Q: The target is a phage protein, with this sequence: MKNLEELKNRAIESGFKYAYGRFEEEVTPPHLIVTSPESDNFSADDKVFLKVNSLILELTTIKKDLEIENKIEENILYDVVWSKEETNIDDENVYNVSYFFEI

The starting nanobody, numbered sequentially, is: QVQLQESGGGLVQAGGSLRLSCAASGTTIKNAYLGWYRQAPGKERELVAGITFLGRTGYADSVKGRFTISRDNAKNTVYLQMNSLKPEDTAVYYCAVLKYLPDRRGEFEKYWGQGTQVTVSS

This is the structural model for those sequences.
């Protein structure tokens, strides 16, 4: 995976609702959101000197769904090293899986 | 109640070495960005070393080749090995943890330690 456009194309071709940062309107699960920590957390006073694109791909589902997770891991993130973290979001009765990777 | 505790600072002669440690409690550093910053008197705090989620590192030009950042996720600790120290490295050194918070709409939270003094004499 070389860039965010390729990530987006893989997600759309795999049948996911997908947004960078946020959706412009309310979207029902399952859906994907991607976030970049480097663009949000290095101020104008701190120069970015880490020459990597670190990304977080956030899966939200109604409940834990191993088939959806496998689809992401096999069809989207198949050529990157990733780590994942899972959370129940109690306020909304949804399940969240965050994939941490670099391109 | 996230807490970051730096240790390993002190007085050292030029050309010497120090190893700084930063132990985190109240959060895990797994999947976090970790950094070491420093601030000399009358100067702005500057990032000297960073390490990403998956262990890729970056350094300021002034310390490249002399300093090494590392992480030990099992000990919840980040390190800075400082070799070939110069008087210009004299500063308070701070660790930072940048943690992703999915329930805050993809925002990151930055946590700071209280700092440890490094003084390099000629």
């Amino acid at each position: 995976m070389k860039n965010l456009e390729e990530l987006k194309n893989r997600a759309i071709e795999s049948g996911f609702k997908y947004a960078y940062g946020r959706f412009e309107e309310e979207v029902t699960p399952p859906h994907l959101i991607v976030t970049s920590p480097e663009s949000d957390n290095f101020s104008a006073d701190d120069k970015v000197f880490l020459k990597v694109n670190s990304l977080i791909l956030e899966l939200t589902t109604i409940k834990k769904d191993l088939e959806i997770e496998n689809k992401i891991e096999e069809n989207i993130l198949y050529d990157v090293v990733w780590s994942k973290e899972e959370t129940n979001i109690d306020d909304e009765n949804v399940y969240n899986v965050s994939y941490f990777f670099e391109i | 109640q996230v807490q970051l505790q730096e240790s390993g600072g002190g007085l050292v002669q030029a050309g010497g070495s120090l190893r700084l440690s930063c132990a985190a409690s109240g959060t895990t550093i797994k999947n976090a960005y970790l950094g070491w910053y420093r601030q000399a008197p009358g100067k702005e705090r500057e990032l000297v070393a960073g390490i990403t989620f998956l262990g890729r590192t970056g350094y300021a030009d002034s310390v490249k080749g002399r300093f090494t950042i590392s992480r030990d996720n099992a000990k919840n600790t980040v390190y800075l090995q400082m070799n070939s120290l110069k008087p210009e490295d004299t500063a308070v050194y701070y660790c930072a943890v940048l943690k992703y918070l999915p329930d805050r709409r993809g925002e990151f939270e930055k946590y700071w330690g209280q700092g440890t003094q490094v003084t390099v004499s000629s």

A: Every structure and effect here is predicted, and none rests on measured binding.

Q: The first design makes Leu54Phe in CDR2 and Lys99Ser in CDR3. Leu54 rests against the target's Val81, Phe101 and Glu102, and Lys99 forms a salt bridge with its Glu85. Is affinity likely to rise or fall?

A: It is likely to fall. Phe54 lies against target Trp82, Phe100, Phe101 and Glu102, but Ser99 finds no lasting partner. The lost charge pair may outweigh anything the ring adds.

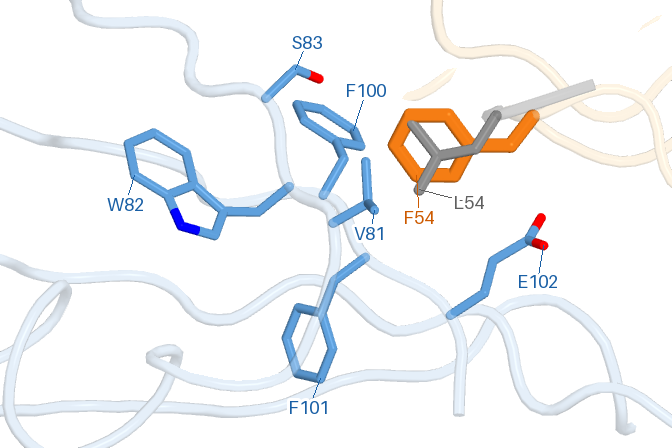
Leu54Phe near target Val81, Trp82, Phe101 and Glu102, with the old side chain gray, the new one orange and target residues blue. These views use one predicted model apiece and draw its polar contacts as dashes; only those that persist from model to model count as bonds in the text.

Q: In CDR3, Leu98 touches target Asn41, and Phe108 touches target Pro37, Asn41 and Ile56. True or false: Leu98Ile with Phe108His would outperform the parent sequence.

A: False, it is predicted to underperform. Ile98 only grazes Asn41. His108 hydrogen-bonds to Asn41 but leaves Pro37 and Ile56, probably a poor exchange for nonpolar contact.

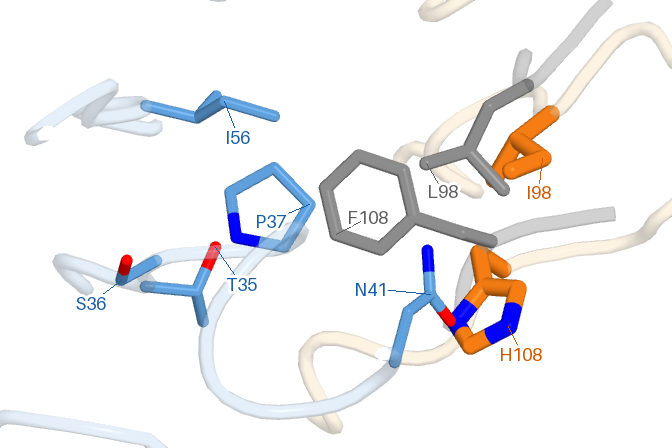
Phe108His and Leu98Ile with target Pro37, Asn41 and Ile56.

Q: Asn31, in CDR1, hydrogen-bonds to target Ser83 and Glu85 and touches target Phe100. Is Asn31Pro, together with Phe108Lys, harmful or helpful?

A: Very harmful, apparently, and no reliable complex is predicted. Proline cannot donate hydrogen bonds and lysine replaces a nonpolar ring with a charge, so either could be responsible.

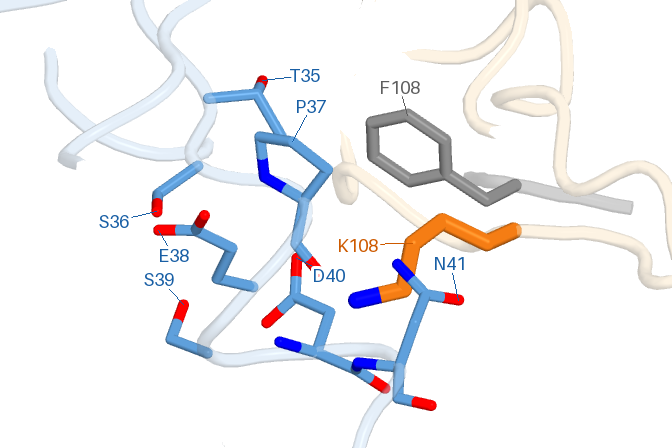
Phe108Lys, laid onto the parent sequence's pose, near target Thr35, Pro37 and Asn41.

Q: Tyr33, in CDR1, touches target Pro37 and hydrogen-bonds to Glu38 and Ser54. Tyr100, in CDR3, lies against target Thr35, Ile56, Glu58 and Phe100, hydrogen-bonding to Glu58. Is the binder improved by Tyr33Asp and Tyr100Phe?

A: It appears not; predicted binding worsens greatly. Asp33 touches only target Phe42, and the binder's Phe100 loses Thr35 and the bond to Glu58. The missing hydroxyl may matter, as may adding acid beside an acidic surface.

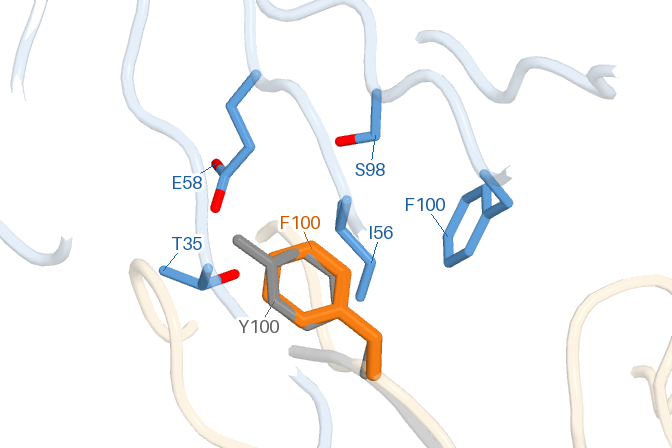
Tyr100Phe with target Thr35, Ile56, Glu58 and Phe100.

Q: Do Tyr33Ile and Phe108Asp, replacing two rings that touch target Pro37, make the binder less effective?

A: Yes, far less effective in the prediction, which settles on no trustworthy pose. Aspartate seems ill suited to the nonpolar Pro37 and Ile56 patch, though the edits cannot be separated.

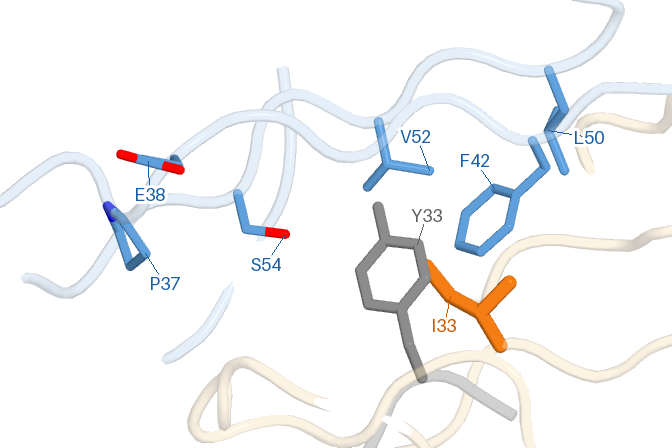
Tyr33Ile near target Pro37, Glu38, Phe42 and Ser54.

Q: At those same positions, is Tyr33Trp with Phe108Asn likely to gain or lose affinity?

A: It is likely to lose a great deal, again without a dependable pose. Tryptophan keeps position 33 aromatic, but perhaps cannot make up for a small polar residue at 108.

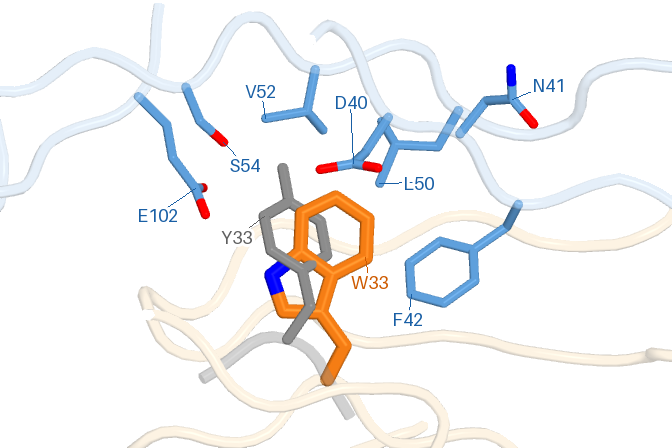
Tyr33Trp near target Asp40, Asn41, Phe42 and Ser54.

Q: Gly50, in CDR2, only brushes target Phe49 and Leu50. True or false: Gly50Lys with Tyr100Gln, which replaces the ring bonded to target Glu58, would beat the parent sequence.

A: False, it is expected to fall short. Lys50 reaches target Val48 and Leu50, but Gln100 keeps only Ile56. Glutamine probably cannot cover that strand surface as a broad ring does.

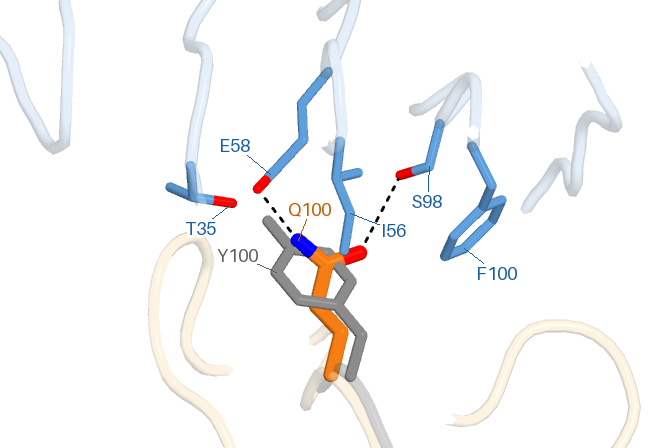
Tyr100Gln with target Thr35, Ile56, Glu58 and Phe100.

Q: Is Leu54Asn, at the contact with target Val81, harmful or helpful when paired with Tyr100Phe, at the contact with target Glu58?

A: Very harmful, apparently; no credible complex emerges. Both designs containing Tyr100Phe fare badly, which hints that the hydroxyl matters without isolating it.

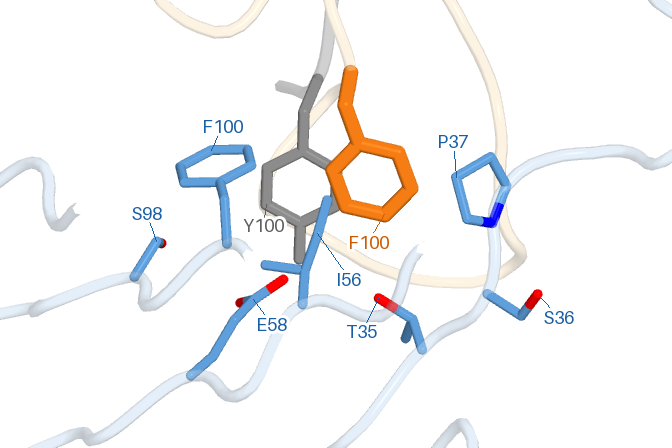
Tyr100Phe near target Thr35, Ile56, Glu58 and Ser98.

Q: Is the binder improved by combining Tyr33Ile, beside target Pro37, with Leu54Asn, beside target Val81?

A: It appears not; predicted binding hardly changes, and the parent sequence stays. Ile33 touches target Pro37 and Phe42, while Asn54 contacts Glu102 with a backbone hydrogen bond. Both positions seem tolerant, shifting suspicion toward these edits' earlier partners, Phe108Asp and Tyr100Phe.

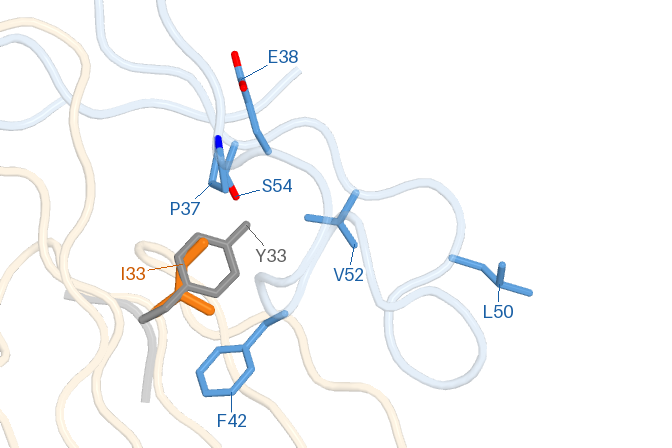
Tyr33Ile with target Pro37, Glu38, Phe42 and Ser54.

Q: Do Leu98Phe and Phe108Tyr, where both old residues touch target Asn41, make the binder less effective?

A: Yes, it is predicted to be less effective. Phe98 adds contact with target Phe42, but Tyr108 retains only Pro37. The extra hydroxyl or the larger residue at 98 may displace that ring from Ile56.

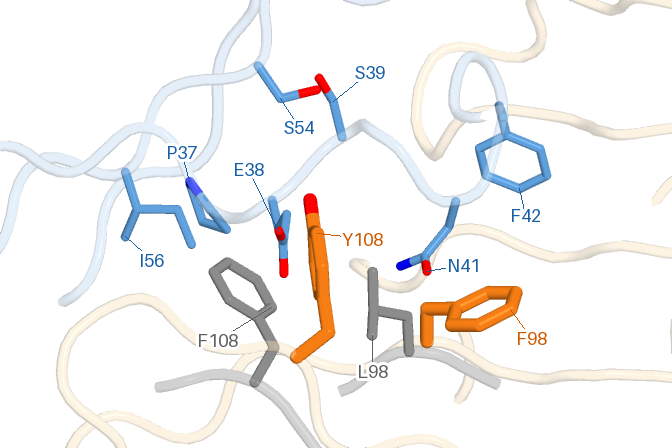
Phe108Tyr and Leu98Phe with target Pro37, Asn41, Phe42 and Ile56.

Q: Tyr33Arg replaces the ring bonded to target Glu38 and Ser54, and Leu54Ile reshapes the side chain on target Val81. Is affinity likely to rise or fall?

A: It is likely to rise, and this becomes the parent sequence. Arg33 lies against target Phe42 and forms a salt bridge with Asp46, while Ile54 touches Val81, Phe100 and Glu102. A positive charge plausibly suits this acidic region, though isoleucine may contribute too.

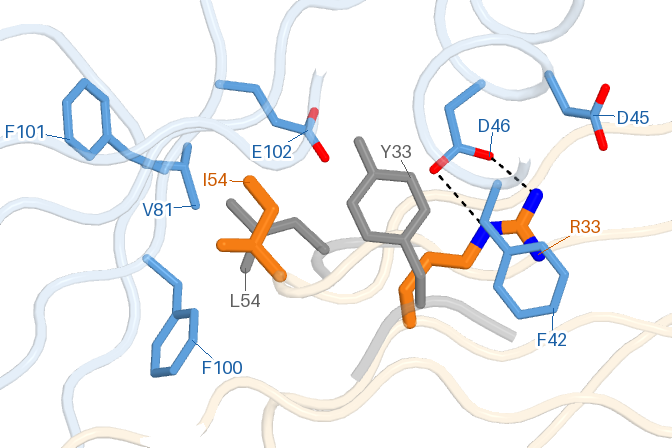
Tyr33Arg and Leu54Ile with target Phe42, Asp46, Val81 and Phe100.

Q: Leu98 now touches target Asp40 and Phe42. Lys110, also in CDR3, touches Phe42 and forms a salt bridge with Asp40. True or false: Leu98Phe with Lys110Ile would outperform the parent sequence.

A: False, it is predicted to do far worse. Phe98 merely skims Phe42, and Ile110 has no stable contact. Losing the charge pair is a plausible cause, although Leu98Phe also appears in an earlier setback.

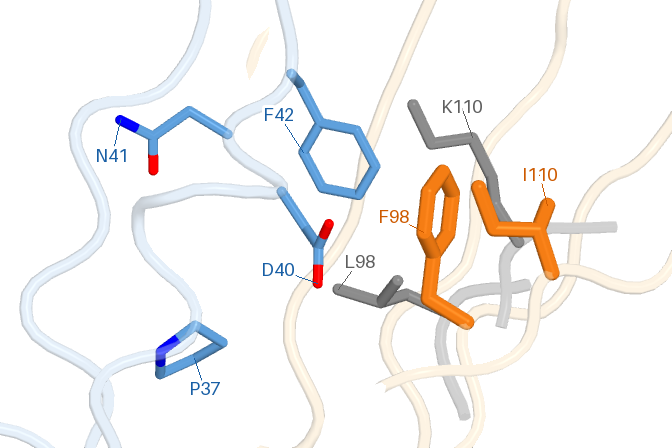
Leu98Phe and Lys110Ile near target Asp40 and Phe42.

Q: Phe53, in CDR2, sits against target Pro37, Ser54 and Phe100. Is Phe53Arg harmful or helpful alongside Leu98Tyr, beside target Asp40 and Phe42?

A: Very harmful, apparently. In the model, Arg53 gains a salt bridge with Asp40 but leaves Pro37 and Ser54, and Tyr98 scarcely reaches Asp40. A new charge pair seems unable to repay the lost packing.

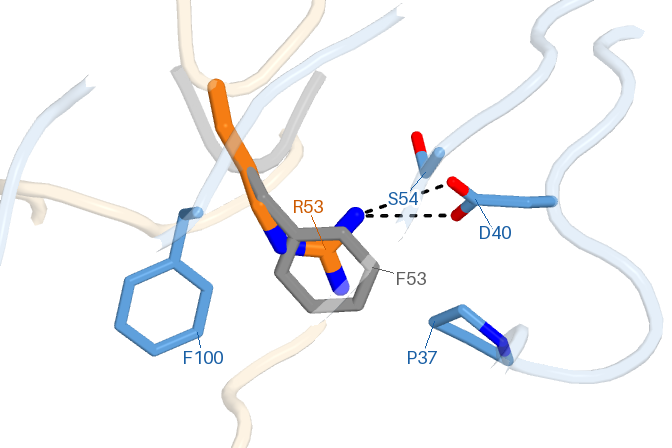
Phe53Arg with target Pro37, Asp40, Ser54 and Phe100.

Q: Gly106, in CDR3, just grazes target Thr35. Is the binder improved by Gly106Pro with Phe53Tyr, in the site by target Pro37?

A: It appears not; predicted binding worsens sharply. Tyr53 loses Pro37, Pro106 still only grazes Thr35, and the binder's Phe108 leaves target Ile56. The hydroxyl may fit poorly, or proline may distort the loop.

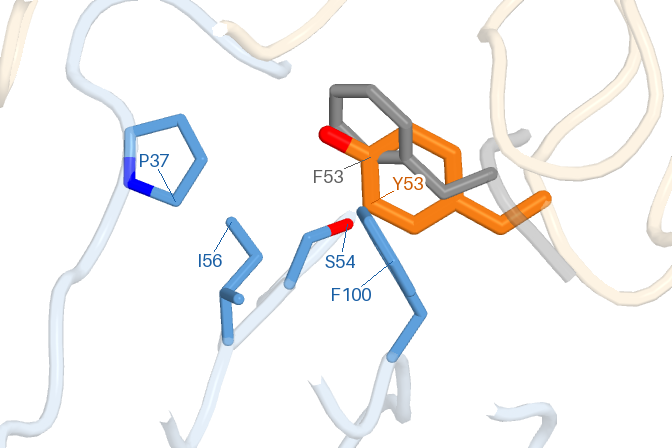
Phe53Tyr with target Pro37, Ser54, Ile56 and Phe100.

Q: Arg33 pairs with target Asp46, while Tyr59, in CDR2, hardly meets target Phe49. Do Arg33Ser and Tyr59Lys make the binder less effective?

A: Yes, much less effective by prediction. Ser33 keeps target Phe42 but loses the salt bridge, and Lys59 remains marginal. That suggests arginine's charge matters, though the lysine could also hurt.

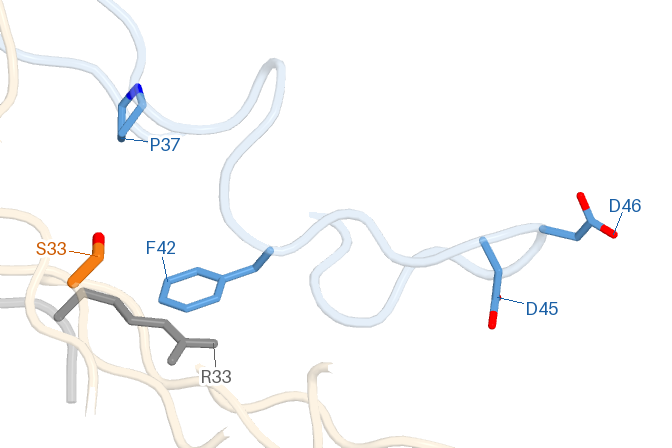
Arg33Ser with target Phe42, Asp45 and Asp46.

Q: Leu34, in CDR1, has no lasting target contact, and Asp103, in CDR3, only brushes target Ile89. Is Leu34Ala with Asp103Ser likely to gain or lose affinity?

A: It is likely to gain, and both edits enter the parent sequence. Ala34 and Ser103 make only glancing contact, so their contacts do not explain it. Elsewhere, binder Thr52 meets target Val52, and Arg56 bonds to the backbone of target Lys51. Removing a negative charge may help against this acidic target.

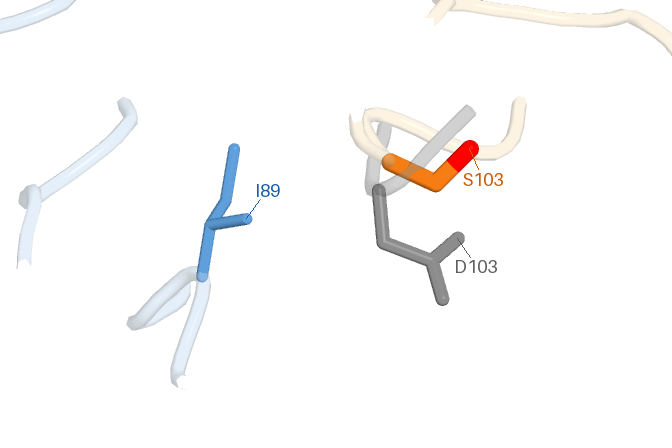
Asp103Ser near target Ile89.

Q: In CDR2, Ile51 skims target Phe42, and Phe53 now touches target Ser54 and Phe100. True or false: Ile51Leu with Phe53Leu would beat the parent sequence.

A: False, it is expected to bind less well. Leu51 stays peripheral, and Leu53 keeps only target Phe100. Leucine may fill the site less completely than phenylalanine.

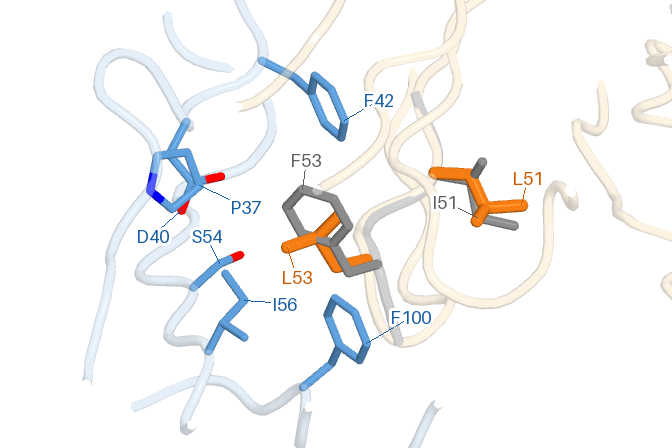
Phe53Leu and Ile51Leu with target Phe42, Ser54 and Phe100.

Q: Tyr59 has only faint contact with target Phe49, as Gly106 now has with target Glu58. Is Tyr59Trp with Gly106Pro harmful or helpful?

A: Helpful, apparently, and both edits are kept. Trp59 remains marginal, but in the model Pro106 settles against target Ile33, binder Arg105 meets target Arg22, and Phe53 regains target Pro37. Proline may steady the loop here. Its earlier poor showing could reflect Phe53Tyr or the different parent sequence.

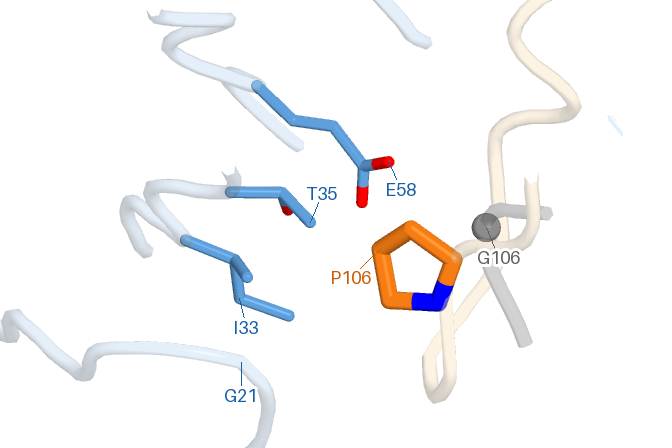
Gly106Pro with target Ile33, Thr35 and Glu58.

Q: Which design is best overall?

A: That one, carrying Tyr33Arg, Leu34Ala, Leu54Ile, Tyr59Trp, Asp103Ser and Gly106Pro. It is predicted to bind far better than the start, with a confidently modelled interface: QVQLQESGGGLVQAGGSLRLSCAASGTTIKNARAGWYRQAPGKERELVAGITFIGRTGWADSVKGRFTISRDNAKNTVYLQMNSLKPEDTAVYYCAVLKYLPSRRPEFEKYWGQGTQVTVSS

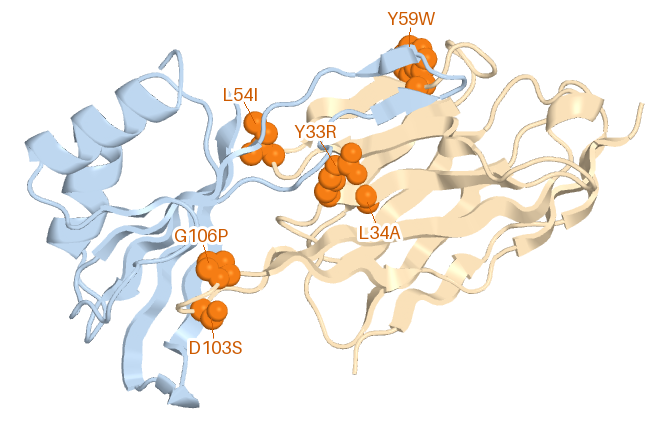
The whole final complex, with the target pale blue, the binder pale orange and side chains that differ from the start as orange spheres.

Q: What does this target want from a binder?

A: The predictions favor an aromatic core: binder Phe53 on target Pro37, Ser54 and Phe100, Phe108 on target Pro37 and Ile56, and Tyr100 on the strands, hydrogen-bonded to target Glu58. Binder Asn31 bonds to target Ser83, Ile54 supplies nonpolar contact, and Pro106 suits target Ile33 in this sequence.

Around that core, they favor positive side chains facing target acids. Arg33 pairs with Asp40 in the final model, having earlier paired with Asp46. Arg56 pairs with Glu102, Lys99 with Glu85, and Arg104 with Glu92.

They disfavor replacing the core rings, even with near relatives, enlarging Leu98, or giving up the charge of Arg33, Lys99 or Lys110. Because the edits come in pairs, each of these preferences is an inference.